The target is a DUF6894 family protein from an unclassified Methylobacterium.

Target sequence: MPRFHFNVYDGRTTIDQVGTDLNNLNEAKLEAIWLAGRMISENFEHICSCAEWRLEVADDQGLVMIRLDFSVVMSPVRPVSEKSRIDQS

Starting nanobody, numbered sequentially along the chain: QVQLQESGGGLVQAGGSLRLSCTTSGLSPKTRAMSWFRQAPGEEREFVGAILWTYDFPDYADSVKGRFTISRDNAKNTFYLQMNSLKTEDTAVYYCAAFKRLSTFIPGNAAYWGQGTQVTVSS

Structure prediction before any mutation:
Amino acid sequence: MPRFHFNVYDGRTTIDQVGTDLNNLNEAKLEAIWLAGRMISENFEHICSCAEWRLEVADDQGLVMIRLDFSVVMSPVRPVSEKSRIDQS
Amino acid sequence: QVQLQESGGGLVQAGGSLRLSCTTSGLSPKTRAMSWFRQAPGEEREFVGAILWTYDFPDYADSVKGRFTISRDNAKNTFYLQMNSLKTEDTAVYYCAAFKRLSTFIPGNAAYWGQGTQVTVSS
């Protein structure tokens, strides 16, 4: 049974040295998606302060097989005051 | 060979606190998470919370968030559930469980179960 390591990068690096035995890469993908979803949901304030969040699924040889990325991108548009150019007339 | 033993249950008034313990022995080095479940009479076992060892990441059911805290003491091979602000709805048998996976904490996926400890919250 292949073993997959779920490494998390959220401003810190957490290397999964134990790994999880799973039947195949598709199971590893589903596990990664579930894990990422729970971590993002439960730590959303930390996630919002972190520029990028990622999870890498690696095999026992260290080859990254799956990468999940999550980021929050803010609009560059600045708020306009109530006394905008419309009030100039 | 693997044994999980819950303790610390009892009778407590609503608003009170209780700390459950799960003492472990013989756990596989492939254990990825420890979890608490509970079962009220006539109900299915319900997820309470889990902790993922590698990430020190606790995950709680919405009904207990902010009131319950999971922790561990590796020196004593013991896994805890601190229950605060208890409600009558928290009355159940509480079980600890071990998982070989990082997700999908449902009863059918548990590798090992404890025997359970009764918690009764009176009004």

All structures and binding outcomes here are computational predictions, not measurements.

## Design 1

Y55F with R101G is strongly disfavored by the calculation. In the starting template, binder Tyr55 in CDR2 hydrogen-bonds to the backbone of target Phe6, and Arg101 in CDR3 forms a salt bridge with target Glu31. The substitutions remove the hydroxyl and the charge, but the variant cannot be placed reliably, and neither loss can be blamed alone.

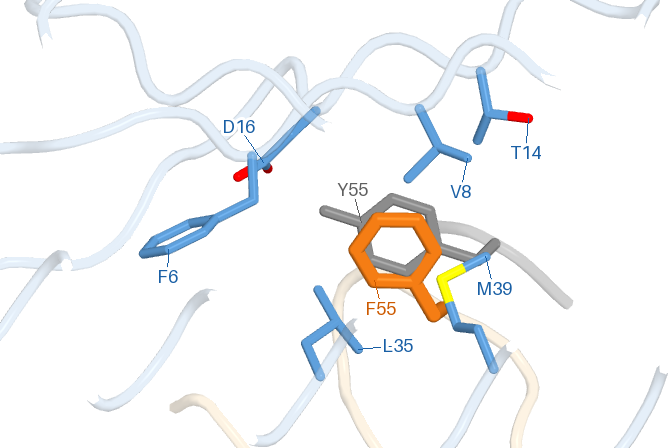
Y55F near target Phe6, Val8, Leu35 and Met39, with the old side chain gray, the new one orange and target residues blue. Here and below, any dashes link polar atoms that lie close in one sampled model; the text counts only contacts that most of the models share.

## Design 2

R32L and L102K together are predicted to be very harmful. Binder Arg32 in CDR1 pairs with target Asp16 and hydrogen-bonds to Thr20 and the Gly19 backbone, which a leucine side chain cannot do. Binder Leu102 rests against target Phe6, probably a poor neighbor for a charge. No dependable complex emerges to check either explanation.

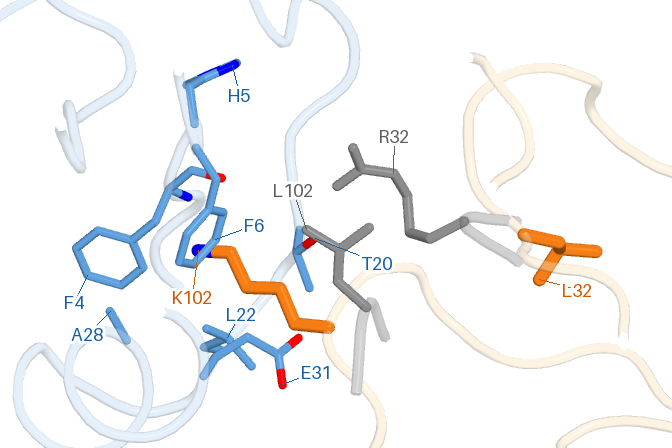
L102K and R32L overlaid on the template's pose, near target Phe6, Thr20 and Glu31.

## Design 3

The calculation heavily disfavors Y55K with R101H, finding no convincing binding mode. Lysine would bring a charge among target Val8, Leu35 and Met39, where the tyrosine ring lies. Histidine, shorter than arginine and mostly neutral, is unlikely to keep the salt bridge to target Glu31.

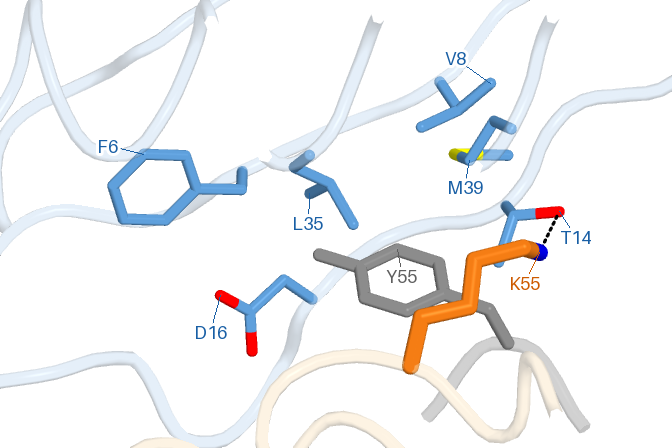
Y55K beside target Val8, Thr14, Leu35 and Met39.

## Design 4

S103A with F105D, both in CDR3, is favored and becomes the template. Binder Ala103 gives up serine's hydrogen bond to target Glu31 but stays against Trp34. Whereas binder Phe105 has no steady partner, Asp105 touches target Trp34 and hydrogen-bonds to it. Engaging this helix residue may outweigh the lost bond.

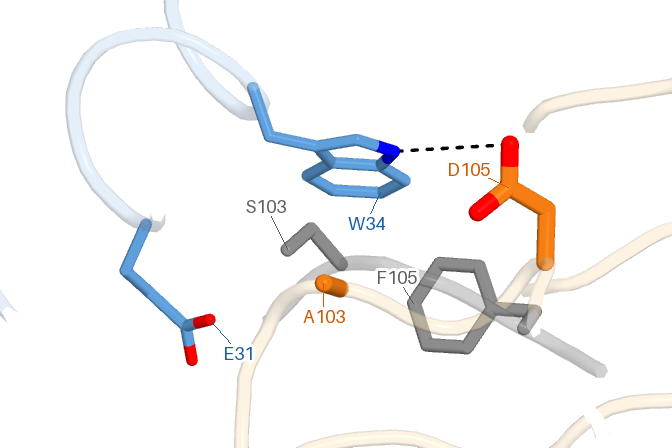
S103A and F105D with target Glu31 and Trp34.

## Design 5

Combining Y55R and F57N is predicted to do severe harm. In the template, binder Tyr55 contacts target Val8, Thr14 and Leu35, while binder Phe57 lies along Arg38, Met39 and Glu42 of the target helix. The variant has no trustworthy placement, plausibly because polar side chains replace both rings over this partly hydrophobic surface.

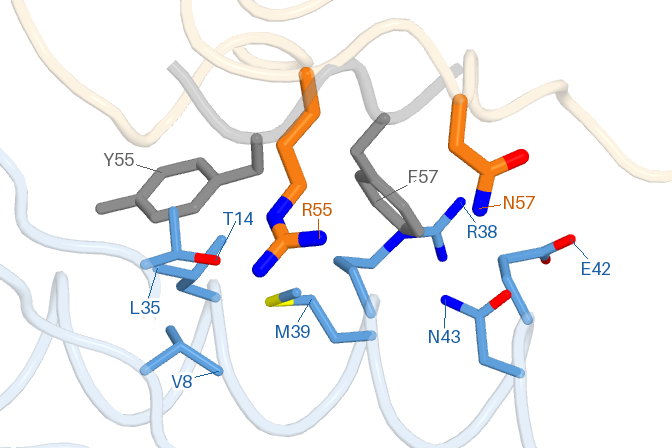
Y55R and F57N overlaid on the template's pose, near target Val8, Leu35, Arg38 and Met39.

## Design 6

T54W with L102E is also strongly disfavored, and its bound position is uncertain. Binder Thr54 sits against target Asp16, where tryptophan may not fit. Glutamate in place of binder Leu102 would face the target's nonpolar Phe6 and like-charged Glu31. Either could be responsible.

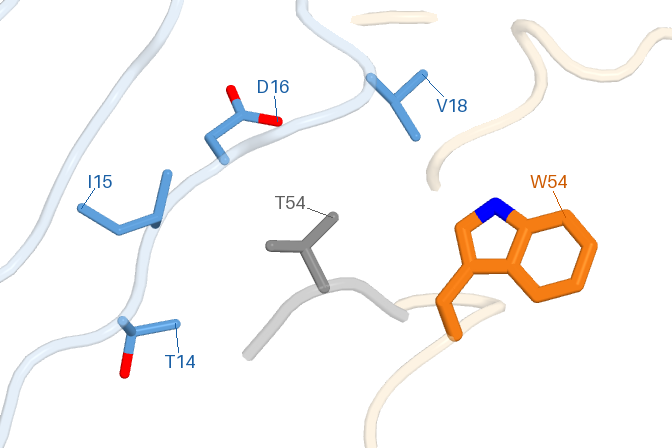
T54W overlaid on the template's pose, near target Thr14, Asp16 and Val18.

## Design 7

Y55W and A103I are predicted to be helpful, and both enter the template. Binder Trp55 keeps the hydrogen bond to the target's Phe6 backbone, and its larger ring adds packing with Phe6, Asp16 and Met39. Binder Ile103 reaches target Glu31 as well as Trp34, although neighboring Leu102 loses its packing against that glutamate. Fuller coverage of the surface probably explains the joint gain.

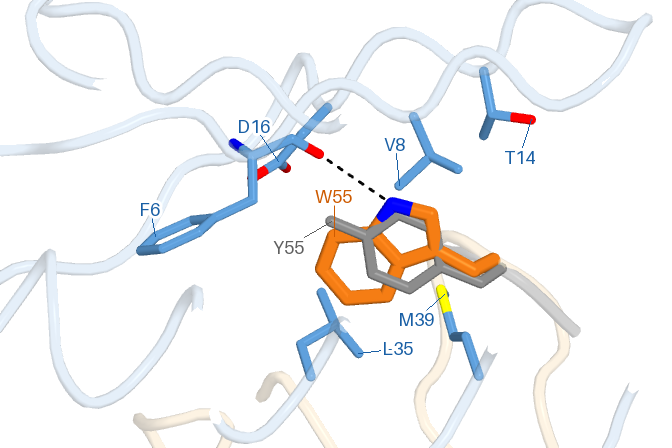
Y55W among target Phe6, Val8, Thr14, Asp16, Leu35 and Met39.

## Design 8

K30P with D59S is predicted to be harmless but no help, so the template stays. Binder Lys30 and Asp59 form salt bridges with target Asp21 and Arg38, yet sit near the like charges of Arg3 and Glu42, respectively. The proline only grazes target Val18 and Gly19, and the serine contacts Glu42. Lost attraction and relieved repulsion may cancel.

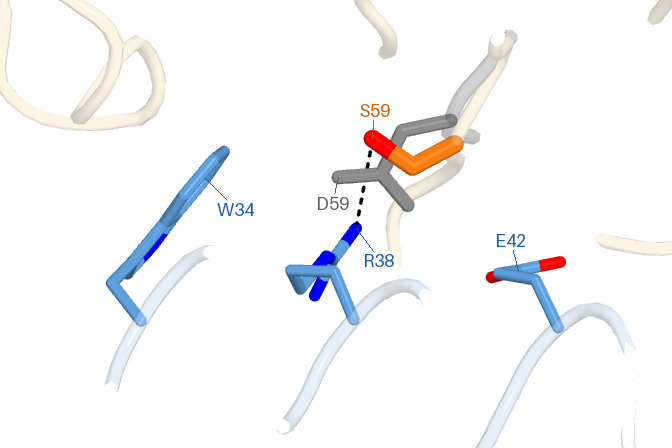
D59S near target Trp34, Arg38 and Glu42.

## Design 9

The calculation favors P58T with T104V, giving a new template. Binder Val104 settles against target Trp34, which threonine only brushes, and binder Ile103 gains contact with target Leu30. Exchanging a hydroxyl for a methyl plausibly suits the indole ring. Binder Thr58 just reaches target Glu42, whereas proline has no steady contact, but it could also contribute through backbone flexibility.

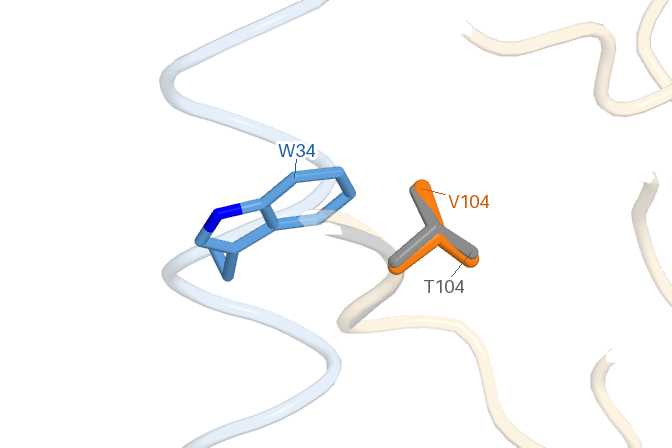
T104V beside target Trp34.

## Design 10

P29A with R101K leaves the prediction about level and is not kept. Binder residue 29 hardly meets target Val18 in either form. Binder Lys101 retains arginine's contact with target Leu22 and moves the salt bridge from Glu31 to Glu27, apparently an even trade.

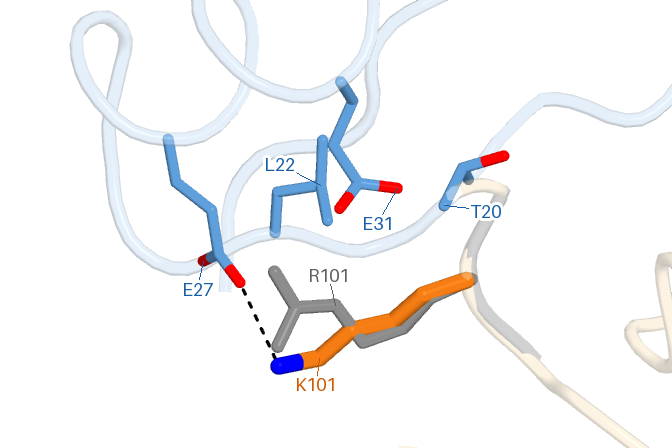
R101K near target Leu22, Glu27 and Glu31.

## Design 11

K100E with D105F is predicted to be harmful. Restoring binder Phe105 removes aspartate's contact with target Trp34, consistent with design 4. Binder residue 100 only skims target Thr20 before and after, but reversing its charge near an acidic surface may also carry a cost.

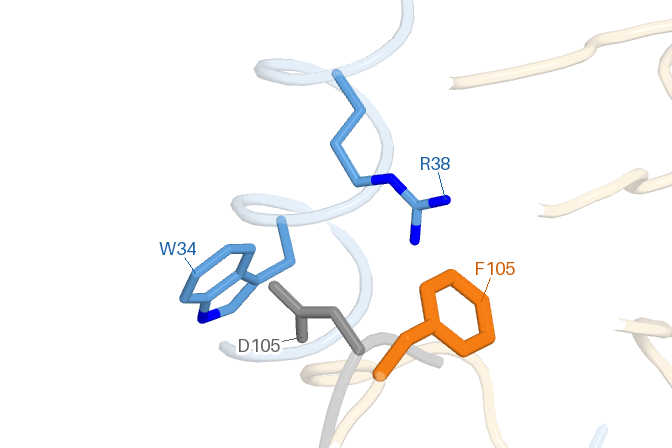
D105F with target Trp34 and Arg38.

## Design 12

The calculation is indifferent to D59P with R101F, and the template stands. The salt bridges to target Arg38 and Glu31 disappear, and binder Pro59 makes only glancing contacts. However, binder Phe101 still covers target Leu22, and new hydrogen bonds, from binder Asp105 to target Trp34 and from the binder's Tyr60 backbone to target Arg38, may compensate.

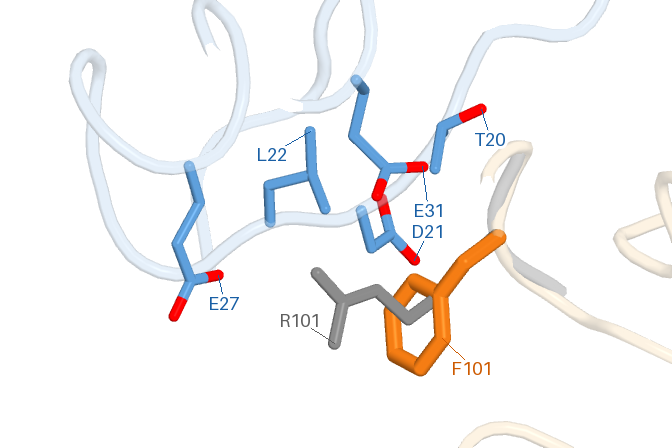
R101F near target Leu22, Glu27 and Glu31.

## Design 13

T58R with R101Y is neither favored nor disfavored, and is set aside. Binder residue 58 remains at the fringe of target Glu42. Binder Tyr101 loses the bridge to target Glu31 but stays against Leu22, again suggesting that a positive charge is optional here.

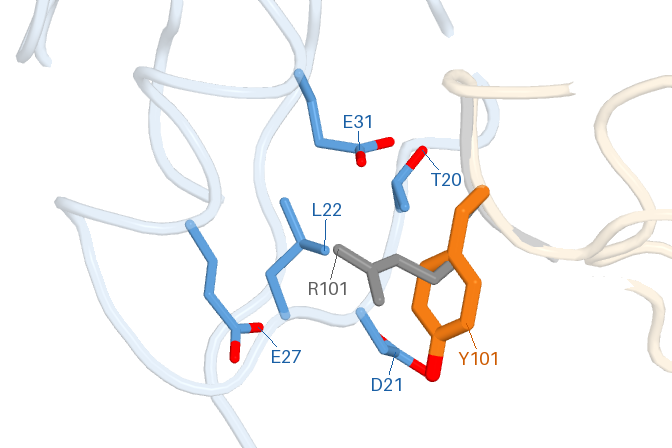
R101Y near target Leu22, Glu27 and Glu31.

## Design 14

W55Y with F57Y is predicted to be harmless, without displacing the template. Binder Tyr55 covers less of the target than tryptophan but preserves the hydrogen bond to Phe6. Binder Tyr57 keeps phenylalanine's contacts and adds a hydrogen bond to the target's Arg38 backbone. The substitutions may offset each other, or each may matter little.

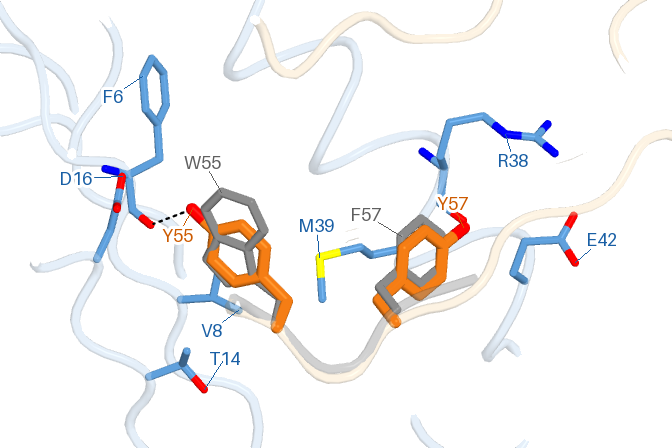
W55Y and F57Y with target Phe6, Val8, Arg38, Met39 and Glu42.

## Design 15

R32K with F57T is disfavored. Binder Lys32 holds on to target Asp16 and the Gly19 backbone, but loses arginine's hydrogen bond to Thr20 and its packing along Val18 and Gly19. Binder Thr57 no longer reaches target Glu42. Both smaller side chains seem to do only part of the job.

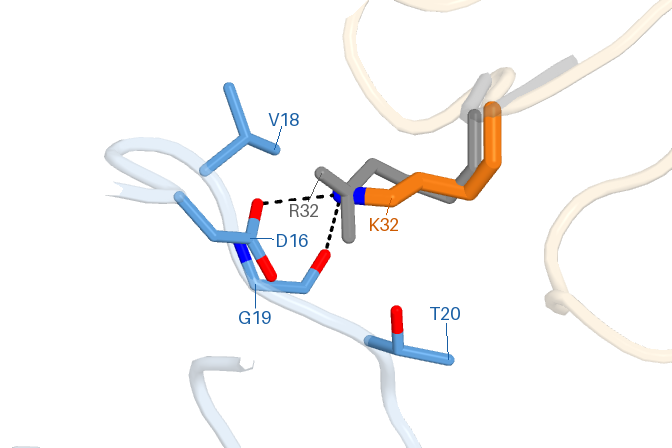
R32K beside target Asp16, Val18, Gly19 and Thr20.

## Design 16

F57N with R101L is predicted to be very harmful, yielding no reliable complex. Asparagine removes the binder's ring from target Arg38, Met39 and Glu42, and leucine cannot pair with target Glu31. Since binder position 101 tolerates uncharged aromatics, suspicion leans toward Asn57, though leucine is not tested alone.

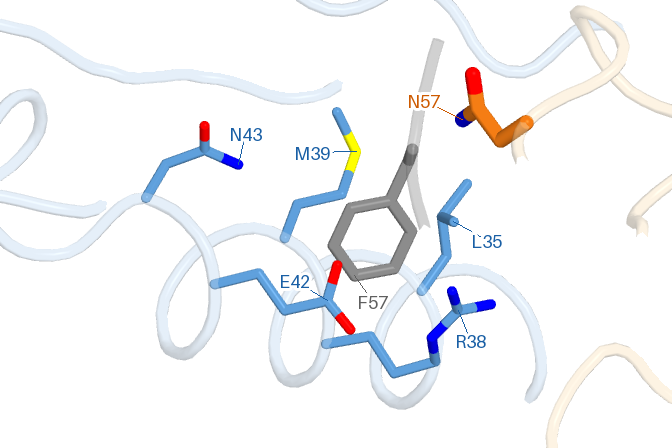
F57N near target Arg38, Met39 and Glu42.

## Design 17

The calculation disfavors F57D with K100T. Binder Asp57 gains a salt bridge to target Arg38 but forfeits the ring's packing along the helix, while binder residue 100 stays marginal to target Thr20. The charge pair appears not to repay that packing. The contacts do not explain why this design suffers less than those with Asn57.

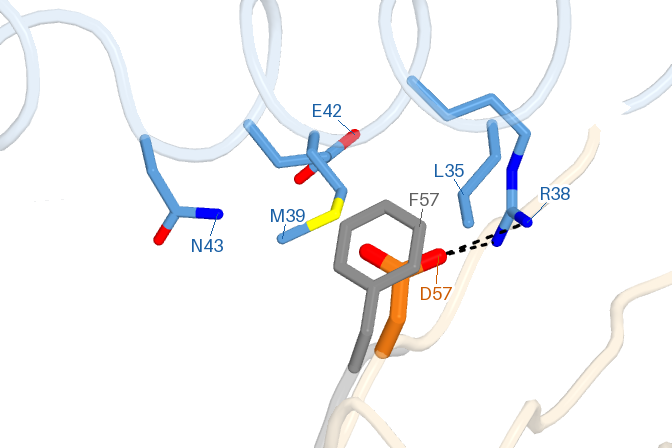
F57D near target Arg38, Met39 and Glu42.

## What the predictions favor

Design 9 is the best overall, with predicted binding far better than the starting nanobody's. It carries Y55W, P58T, S103I, T104V and F105D.

Final sequence: QVQLQESGGGLVQAGGSLRLSCTTSGLSPKTRAMSWFRQAPGEEREFVGAILWTWDFTDYADSVKGRFTISRDNAKNTFYLQMNSLKTEDTAVYYCAAFKRLIVDIPGNAAYWGQGTQVTVSS

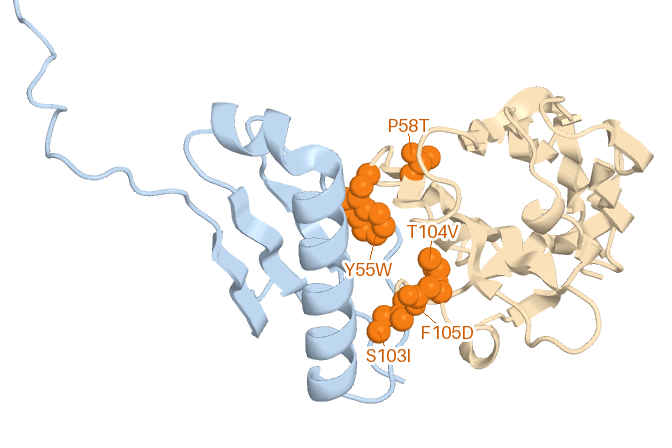
The final complex, with the target pale blue, the binder pale orange and side chains that differ from the start as orange spheres.

Because substitutions come in pairs, preferences at single positions are inferences. In CDR2, the predictions favor aromatic residues: tryptophan or tyrosine at 55, able to hydrogen-bond to the target's Phe6 backbone, and phenylalanine or tyrosine at 57, lying along target Arg38, Met39 and Glu42. In CDR1, they favor keeping Arg32 against target Asp16, Gly19 and Thr20. In CDR3, they favor Leu102 on target Phe6, with binder Ile103, Val104 and Asp105 gathered around target Trp34.

Binder position 101 accepts a long basic or an aromatic side chain against target Leu22, and the salt bridges from binder positions 30 and 59 appear dispensable. The changes to avoid in the binder are positive charge at 55, either charge at 102, small polar residues at 57 and replacement of Arg32, all of which occur only in disfavored designs.